Designing an antibody Fv against a DUF5659 protein

The target was a DUF5659 domain-containing protein from Spirochaetia, possibly a single domain of it.

Target: MEERVITTDLYEGAYYLCRGAQLANVAGKKWNGKIACELTFSSPQMAELQISFFKGEALVNLLTFRRMFGQVHALTYKEKRRCQNILKNGGSL

Starting Fv: VH: DVQLKQSGSSLVQPSQSLSVTCTVSGFLLLISNIHWVRQSPGKGLEWLGVILSNGDTYYNAAFISRLSITKDNSKSQVFFKMNSLQARDTAIYYCARGFRFVDSLMAIDYWGQGTSVTVSS VL: DIQVTQTPSSLSASLGGKVTITCKTSQDVKKELAWYQHKPGKGPRLLIHYASKLQPGIPSRFSGSGSGRDYSFSISNLEPEDIATYYCLQYNSDSTFGGGTKLEIK

The predicted pose of the binder on its target:
Amino acid sequence: MEERVITTDLYEGAYYLCRGAQLANVAGKKWNGKIACELTFSSPQMAELQISFFKGEALVNLLTFRRMFGQVHALTYKEKRRCQNILKNGGSL
Amino acid sequence: DVQLKQSGSSLVQPSQSLSVTCTVSGFLLLISNIHWVRQSPGKGLEWLGVILSNGDTYYNAAFISRLSITKDNSKSQVFFKMNSLQARDTAIYYCARGFRFVDSLMAIDYWGQGTSVTVSS
Amino acid sequence: DIQVTQTPSSLSASLGGKVTITCKTSQDVKKELAWYQHKPGKGPRLLIHYASKLQPGIPSRFSGSGSGRDYSFSISNLEPEDIATYYCLQYNSDSTFGGGTKLEIK
């Protein structure tokens, strides 16, 4: 059974990718006048992964983490730009 | 059982600060987002802010200069502080758990019992 | 910010009847809209999320529908325990509540 976690934290997101979670959605939302990029991850183990991250028990290969962080950062940047263009043209996110 | 229990009602003098403690049980605060919402007379419900699992906070722009939300994961407690209260801040203040099964961090499922706050004249 | 207009502000209905409450949003909220029941002295109770998904333990006489900017909530077979104020919440961005609907049973 798939579980889901939503976060705006790129380090948390990179960790989930390192552990084989699927990035199921990237969605910019307008929060307090800024665009916050909500990242949705899915895996049978999302609760376990989240607990390990926040307990400081998250171990990853450093090079793999660097690559995953770069991927999440690029996706976040792309989504923020898409949202900015929509808002500039009077659209809704 | 999911529960959010709030500290009791307060009578506050104008320009004083409000402090409310929300103690949670039946779920892990460590991996949870906690929202604060108030209900004032004549107004409906008003979202005030959220503290995310990682400790990041987001506040309603109308309140951002007066709000502070912090937490202690080891005590399963979230602390709400609002400064410079005036009569218009008389309301029932709620803490509430974020619900992650939808595609938004702003979804809320379980609420505390509320803390009635009266700002005296 | 997304404005939410909830109508009506109050309702009076008979036991066993049906009522419908609407929420209109100033922009498309992509079905990220929830409905809550609020009784005095208690915290609100989540009934429906994602416009139409019923929470576990909530009776099926509660229902929701809608998309885009237009959302509806209905209670059929009204019971005395349904006396409450009902609110919608859009949570697509900067969470905004509707103004509420007081339900009374005549």

The site included a helical patch around Gln50, Ile51 and Phe54, strands bearing Arg4, Ile6, Lys29, Trp31 and Glu38, and neighboring loops. Binder residues are marked HC (heavy chain) or LC (light chain), numbered sequentially along each; unmarked residues belong to the target. Every structure here was modeled, and every outcome was predicted rather than measured. Each mutant was compared with the working design, the best so far.

1. We begin with HC S53Y and HC S104N. In CDR-H2, HC Ser53 lay against Phe54, while HC Ser104 in CDR-H3 grazed Ile6, Lys29 and Glu38. The mutant was inferior by the score. The tyrosine hydrogen-bonded to Thr7 and Glu12, but bonds to Glu38 and Asn32 disappeared elsewhere, perhaps because its bulk disturbed the fit.

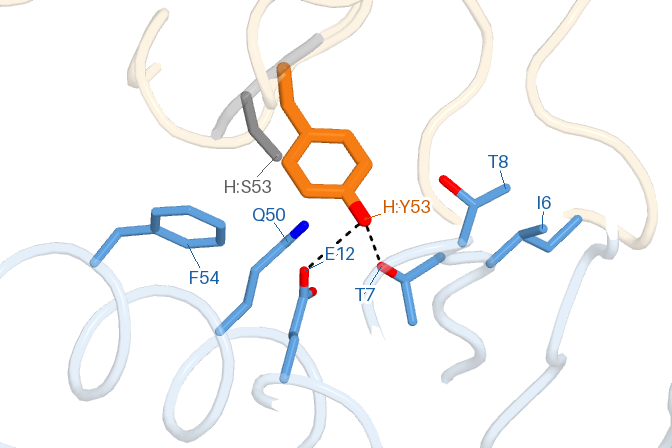
HC S53Y near Thr7, Glu12 and Phe54, with the old side chain gray, the new one orange and target residues blue. These views use one predicted model apiece and draw its polar contacts as dashes; the text follows the consensus of the predictions, so the two can differ.

2. HC Y58K and LC S93G altered residues resting on Trp31 and Lys30, respectively. The score was essentially unchanged, and the starting design stayed. The lysine kept Trp31 and formed a salt bridge with Glu38, but the pose shifted and HC Leu105 lost both partners, possibly canceling any gain.

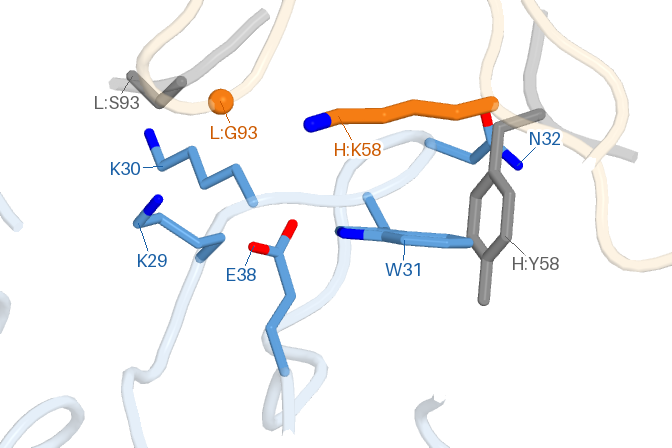
HC Y58K and LC S93G near Lys30, Trp31 and Glu38, with the old binder overlaid on the new pose.

3. Next came HC S53P, at the Phe54 contact, and HC M106G, where methionine lay on Trp31. This mutant was superior by the score and became the working design. Proline kept Phe54, and glycine largely released Trp31. Framework HC Trp47 now met Trp31, and HC Tyr58 hydrogen-bonded to Thr8. A stiffer CDR-H2 or extra room around Trp31 could have helped.

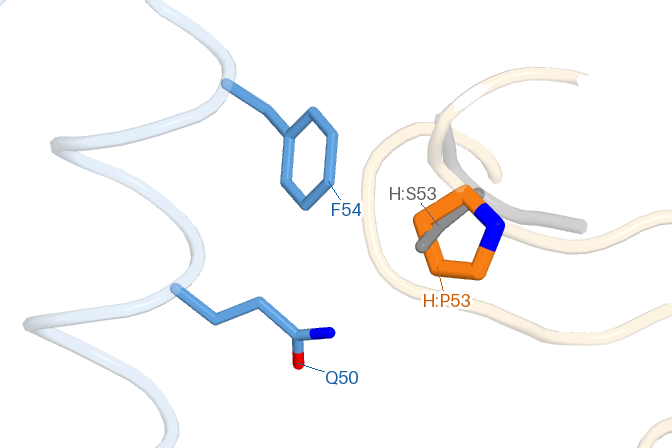
HC S53P beside Gln50 and Phe54.

4. HC R100K, HC D103E and LC D94E all preserved charge. HC Arg100 had hydrogen-bonded to Gln50, HC Asp103 had paired with Arg4 and bonded to Lys29 through backbone, and LC Asp94 had contacted Trp31 and Asn32. By the score, the result was inferior. Both glutamates kept the main contacts, but the Gln50 and Lys29 bonds were gone.

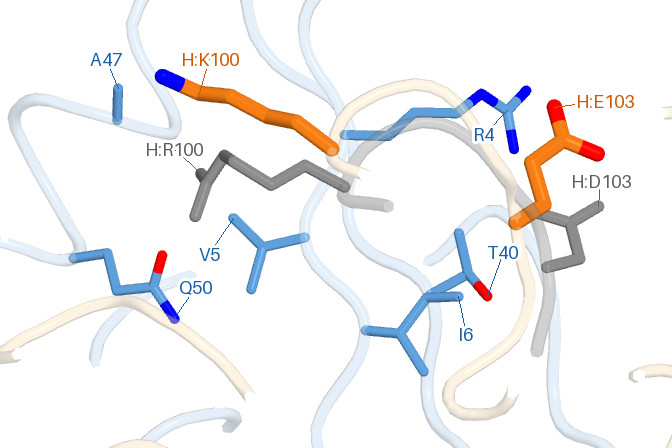
HC R100K and HC D103E near Arg4 and Gln50.

5. HC R100K and HC D103E were then tried alone, again at the Gln50 and Arg4 contacts. The score stayed about level, and neither was adopted. Lysine reached Gln50, while glutamate lost the salt bridge. The comparison suggests that LC D94E caused the previous decline, at least in that combination.

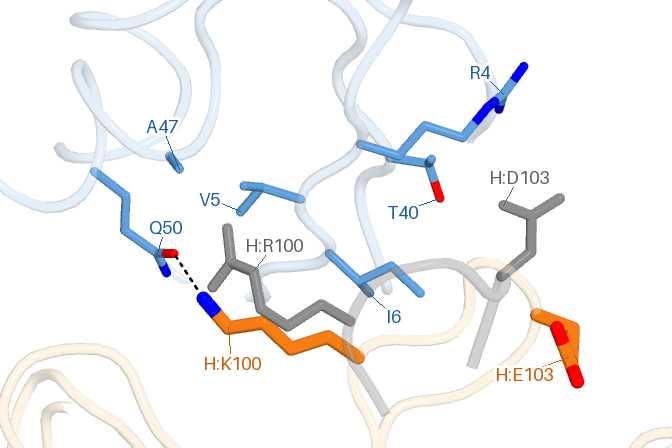
HC R100K and HC D103E among Arg4, Ile6 and Gln50.

6. In CDR-L3, LC N92H replaced a residue with a backbone hydrogen bond to Lys29, and LC S95P one that brushed Trp31. The pair proved superior by the score and was carried forward. Histidine lay along Lys29 and bonded to the Leu93 backbone, while proline and HC Leu105 both met Trp31. Burying more of that large aromatic ring plausibly helped.

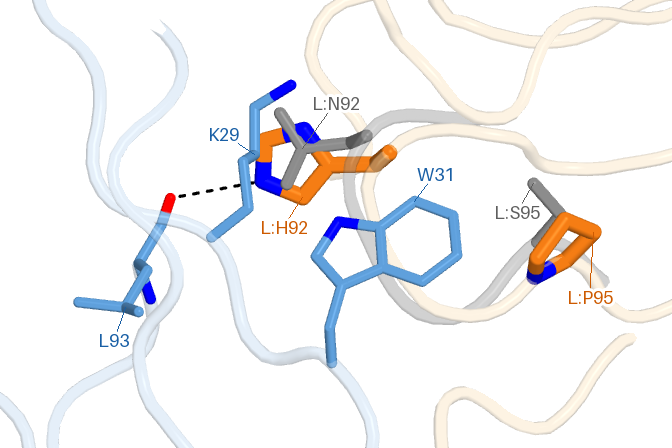
LC N92H and LC S95P with Lys29, Trp31 and Leu93.

7. HC Y58S came with HC R100Y. HC Tyr58 had covered Trp31 and Ala36 and bonded to Thr8, whereas HC Arg100 now only skimmed Arg4, Ala47 and Gln50. The mutant was far inferior by the score. Serine retained only Trp31, the new tyrosine found no stable partner, and LC Asp94 lost its backbone bond to Lys30. Serine was probably too short to replace the ring.

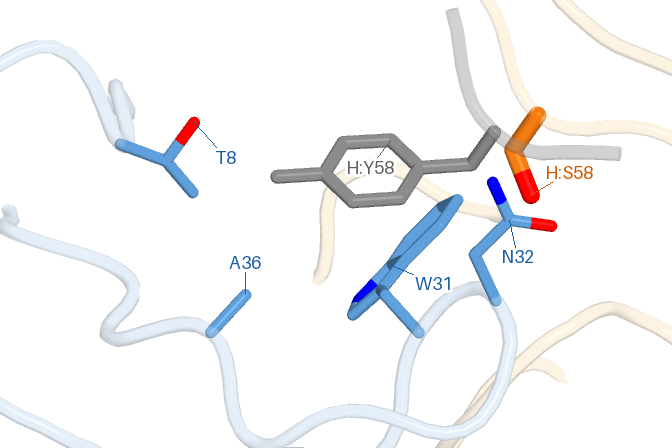
HC Y58S near Thr8, Trp31 and Ala36.

8. HC L28E changed a CDR-H1 leucine resting on Ile51, and LC S93T a serine grazing Lys30 and Trp31. The score rated this mutant inferior. Threonine settled against Lys30, but glutamate made no lasting contact, likely because a charged group suits nonpolar Ile51 poorly.

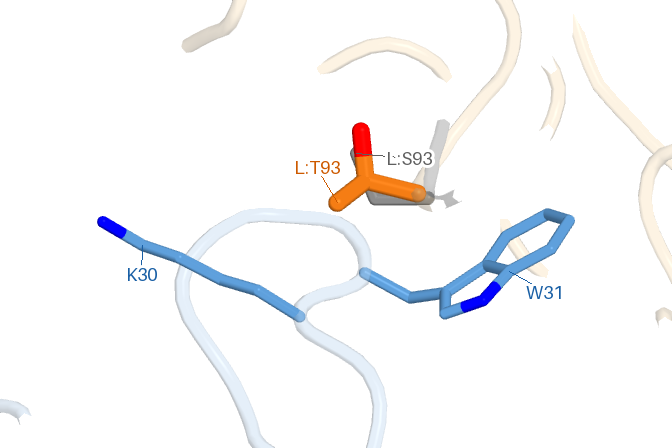
LC S93T beside Lys30 and Trp31.

9. Consider HC I31S with LC H92L. The isoleucine had spanned Gln50 and Ile51, and the histidine Lys29 and Leu93. This combination was far inferior by the score. Serine lost Ile51, and leucine kept Lys29 but could not supply the side-chain hydrogen bond to Leu93. Either loss may have mattered.

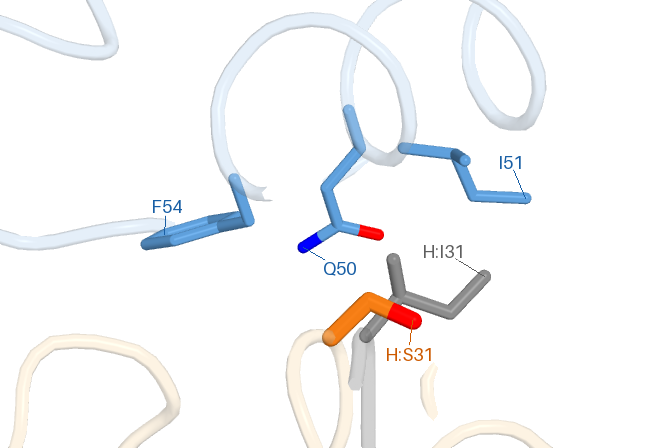
HC I31S facing Gln50, Ile51 and Phe54.

10. HC L28I and LC S93R revisited the Ile51 contact and the light touch on Lys30 and Trp31. The outcome was inferior by the score. Isoleucine held Ile51, and arginine engaged Lys29 and Lys30, but LC Lys30 and LC Asp94 lost bonds to the target backbone. A bulky positive residue beside two target lysines may have displaced its neighbors.

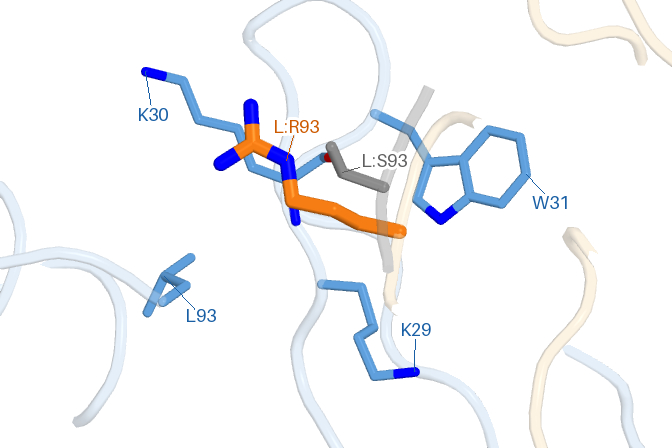
LC S93R near Lys29, Lys30 and Leu93.

11. HC G106Q added a side chain where glycine had skimmed Trp31, and LC K30F replaced a CDR-L1 lysine bonded to the Leu93 backbone. By the score, the mutant was far inferior. Neither newcomer held a contact, and the Arg4 salt bridge vanished. Phenylalanine cannot donate that hydrogen bond, and glutamine may have crowded CDR-H3.

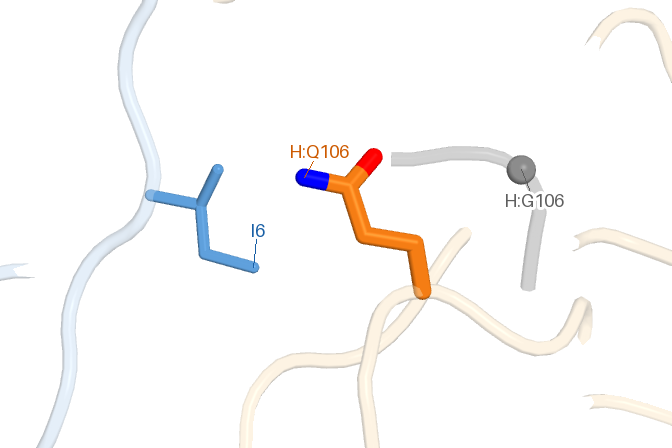
HC G106Q near Ile6, with the old binder overlaid on the new pose.

12. HC I31V, HC Y58F and HC V102T came together. The old residues had touched, in turn, Gln50 and Ile51; Thr8, Trp31 and Ala36; and, faintly, Ile6. The trio was superior by the score and entered the working design. Packing was preserved and the Thr8 bond lost, so the tyrosine hydroxyl appeared dispensable. The contacts did not explain the gain.

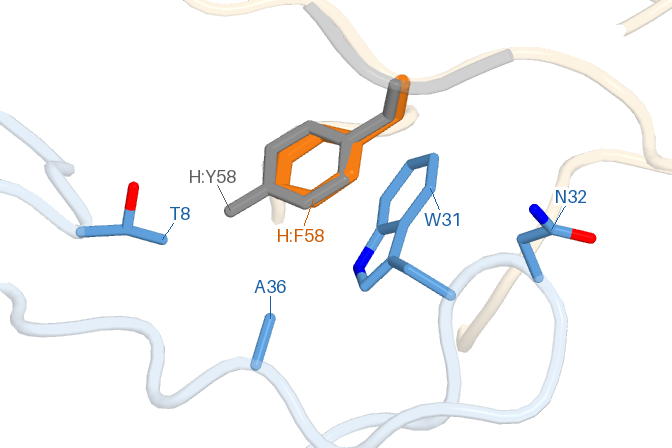
HC Y58F with Thr8, Trp31 and Ala36.

13. HC L30N, HC R100K and HC G106R altered a leucine on Phe54, an arginine bonded to Gln50 and the glycine near Trp31. The score placed this mutant as far inferior. Asparagine and lysine scarcely reached their partners. The new arginine paired with Glu38 but sat close to positive Lys29, which LC His92 released. Repulsion and lost packing probably outweighed the salt bridge.

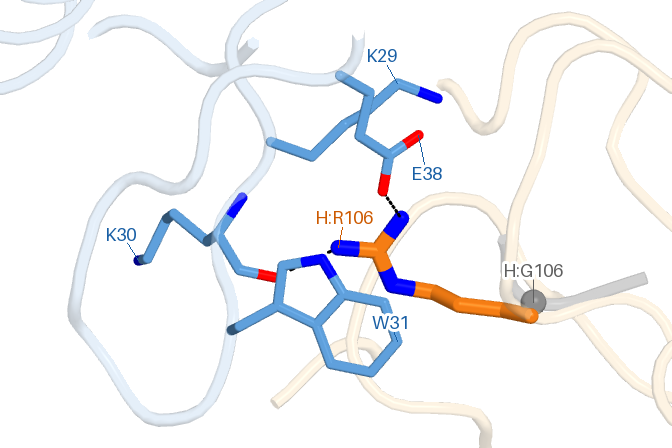
HC G106R among Lys29, Trp31 and Glu38.

14. HC Y59R and HC S104T changed marginal contacts, with Asn32 and with Ile6, Lys29 and Glu38, while HC D103S replaced the partner of Arg4. The mutant was inferior by the score. The marginal contacts stayed marginal, and the salt bridge disappeared. Mutant 5 had tolerated that loss while keeping an acid, so the negative charge itself may have mattered.

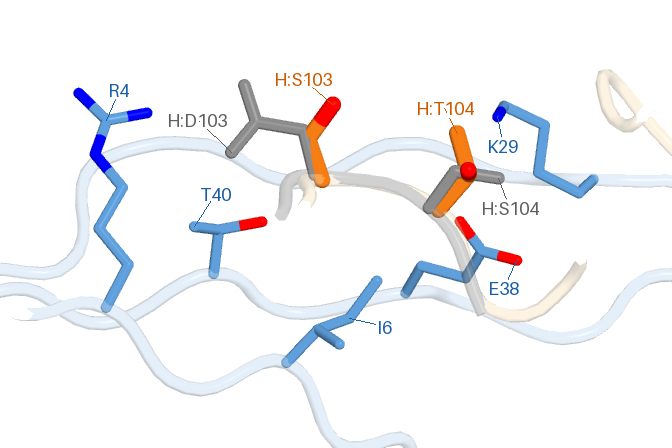
HC D103S and HC S104T near Arg4, Ile6 and Glu38.

15. HC T102S trimmed a residue brushing Ile6, and LC D94N neutralized one contacting Trp31 and the Asn32 backbone. The score barely moved, and the working design stood. Both kept their contacts, suggesting that size mattered more than charge at LC 94.

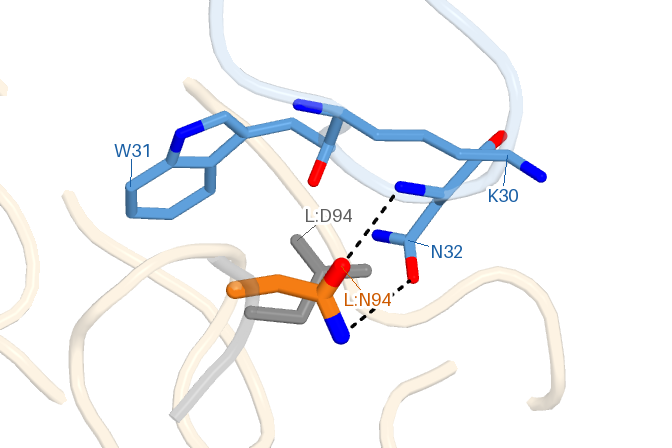
LC D94N beside Trp31 and Asn32.

16. HC N33R and HC F99K put positive charges where neither old residue had a stable target contact. This mutant was superior by the score, and both replacements were kept. Arginine only grazed Ile6, and lysine held no contact. HC Val31 gained Phe54, while bonds to Gln50 and Lys29 were lost. The benefit may have been indirect, through loop shape.

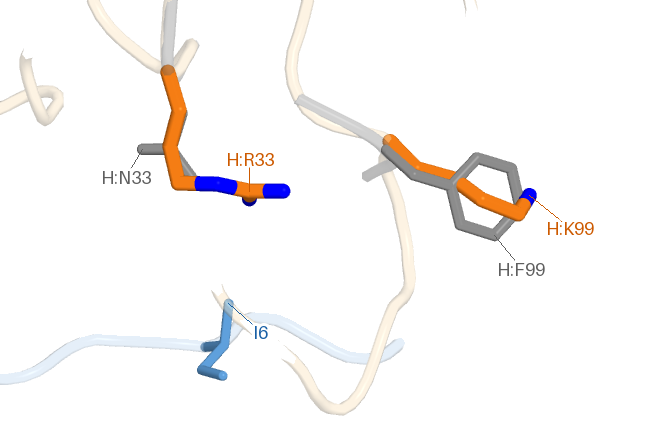
HC N33R and HC F99K near Ile6.

17. HC R33L and LC S93K replaced residues lightly touching Ile6 and the Lys30–Trp31 pair, respectively. The result was far inferior by the score. No reliable pose emerged, so the cause remained uncertain, although a positive residue at LC 93 had also accompanied the decline in mutant 10.

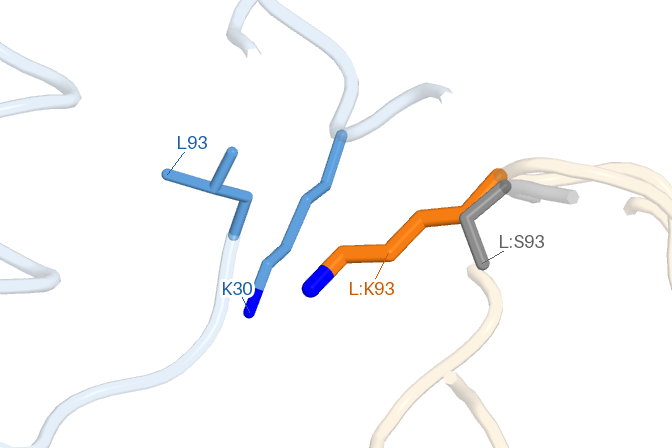
LC S93K near Lys30 and Leu93, with the mutant overlaid on the earlier pose.

18. HC L28G removed the side chain on Ile51, and HC V31N changed one spanning Gln50, Ile51 and Phe54. By the score, the pair was inferior. Glycine lost contact and asparagine lost Phe54, probably leaving the nonpolar helical patch less covered.

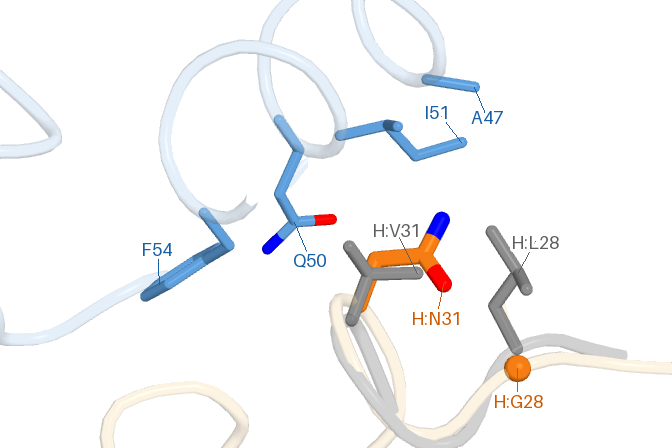
HC L28G and HC V31N facing Gln50, Ile51 and Phe54.

The overall best was mutant 16, far superior to the start by the score, with a confidently predicted interface. It carried HC I31V, N33R, S53P, Y58F, F99K, V102T and M106G, plus LC N92H and S95P.

Final Fv: VH: DVQLKQSGSSLVQPSQSLSVTCTVSGFLLLVSRIHWVRQSPGKGLEWLGVILPNGDTFYNAAFISRLSITKDNSKSQVFFKMNSLQARDTAIYYCARGKRFTDSLGAIDYWGQGTSVTVSS VL: DIQVTQTPSSLSASLGGKVTITCKTSQDVKKELAWYQHKPGKGPRLLIHYASKLQPGIPSRFSGSGSGRDYSFSISNLEPEDIATYYCLQYHSDPTFGGGTKLEIK

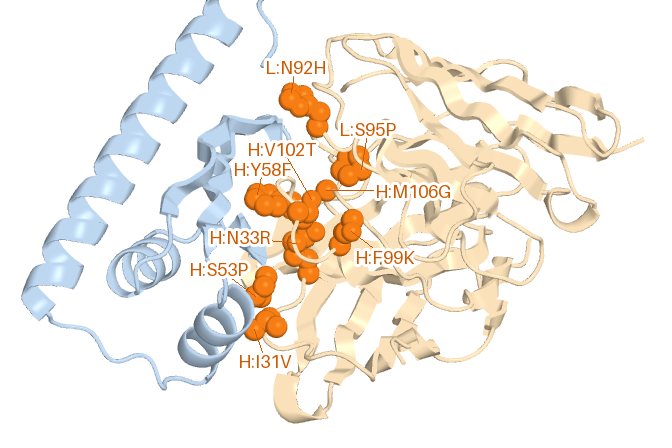
The final complex, with the target pale blue, the binder pale orange and replaced side chains as orange spheres.

So what did this target want? Because replacements came in groups, individual credit remains tentative, but the predictions favored nonpolar cover in two places. HC Leu28, HC Leu30, HC Val31 and HC Pro53 covered the helical patch at Ile51 and Phe54. HC Trp47, HC Phe58, HC Leu105 and LC Pro95 surrounded Trp31, with glycine leaving room at HC 106.

Around these patches, the predictions favored acids at HC 103 and LC 32, facing Arg4 and Lys29, and hydrogen-bond donors at LC 30 and LC 92 for the Leu93 backbone. Aspartate or asparagine suited LC 94, and HC Arg33 and HC Lys99 were favored together despite little direct contact. The predictions argued against polar or tiny replacements at HC 28, 30 and 31, serine at HC 58, and bulky positive side chains at HC 106 or LC 93, near the target's lysines.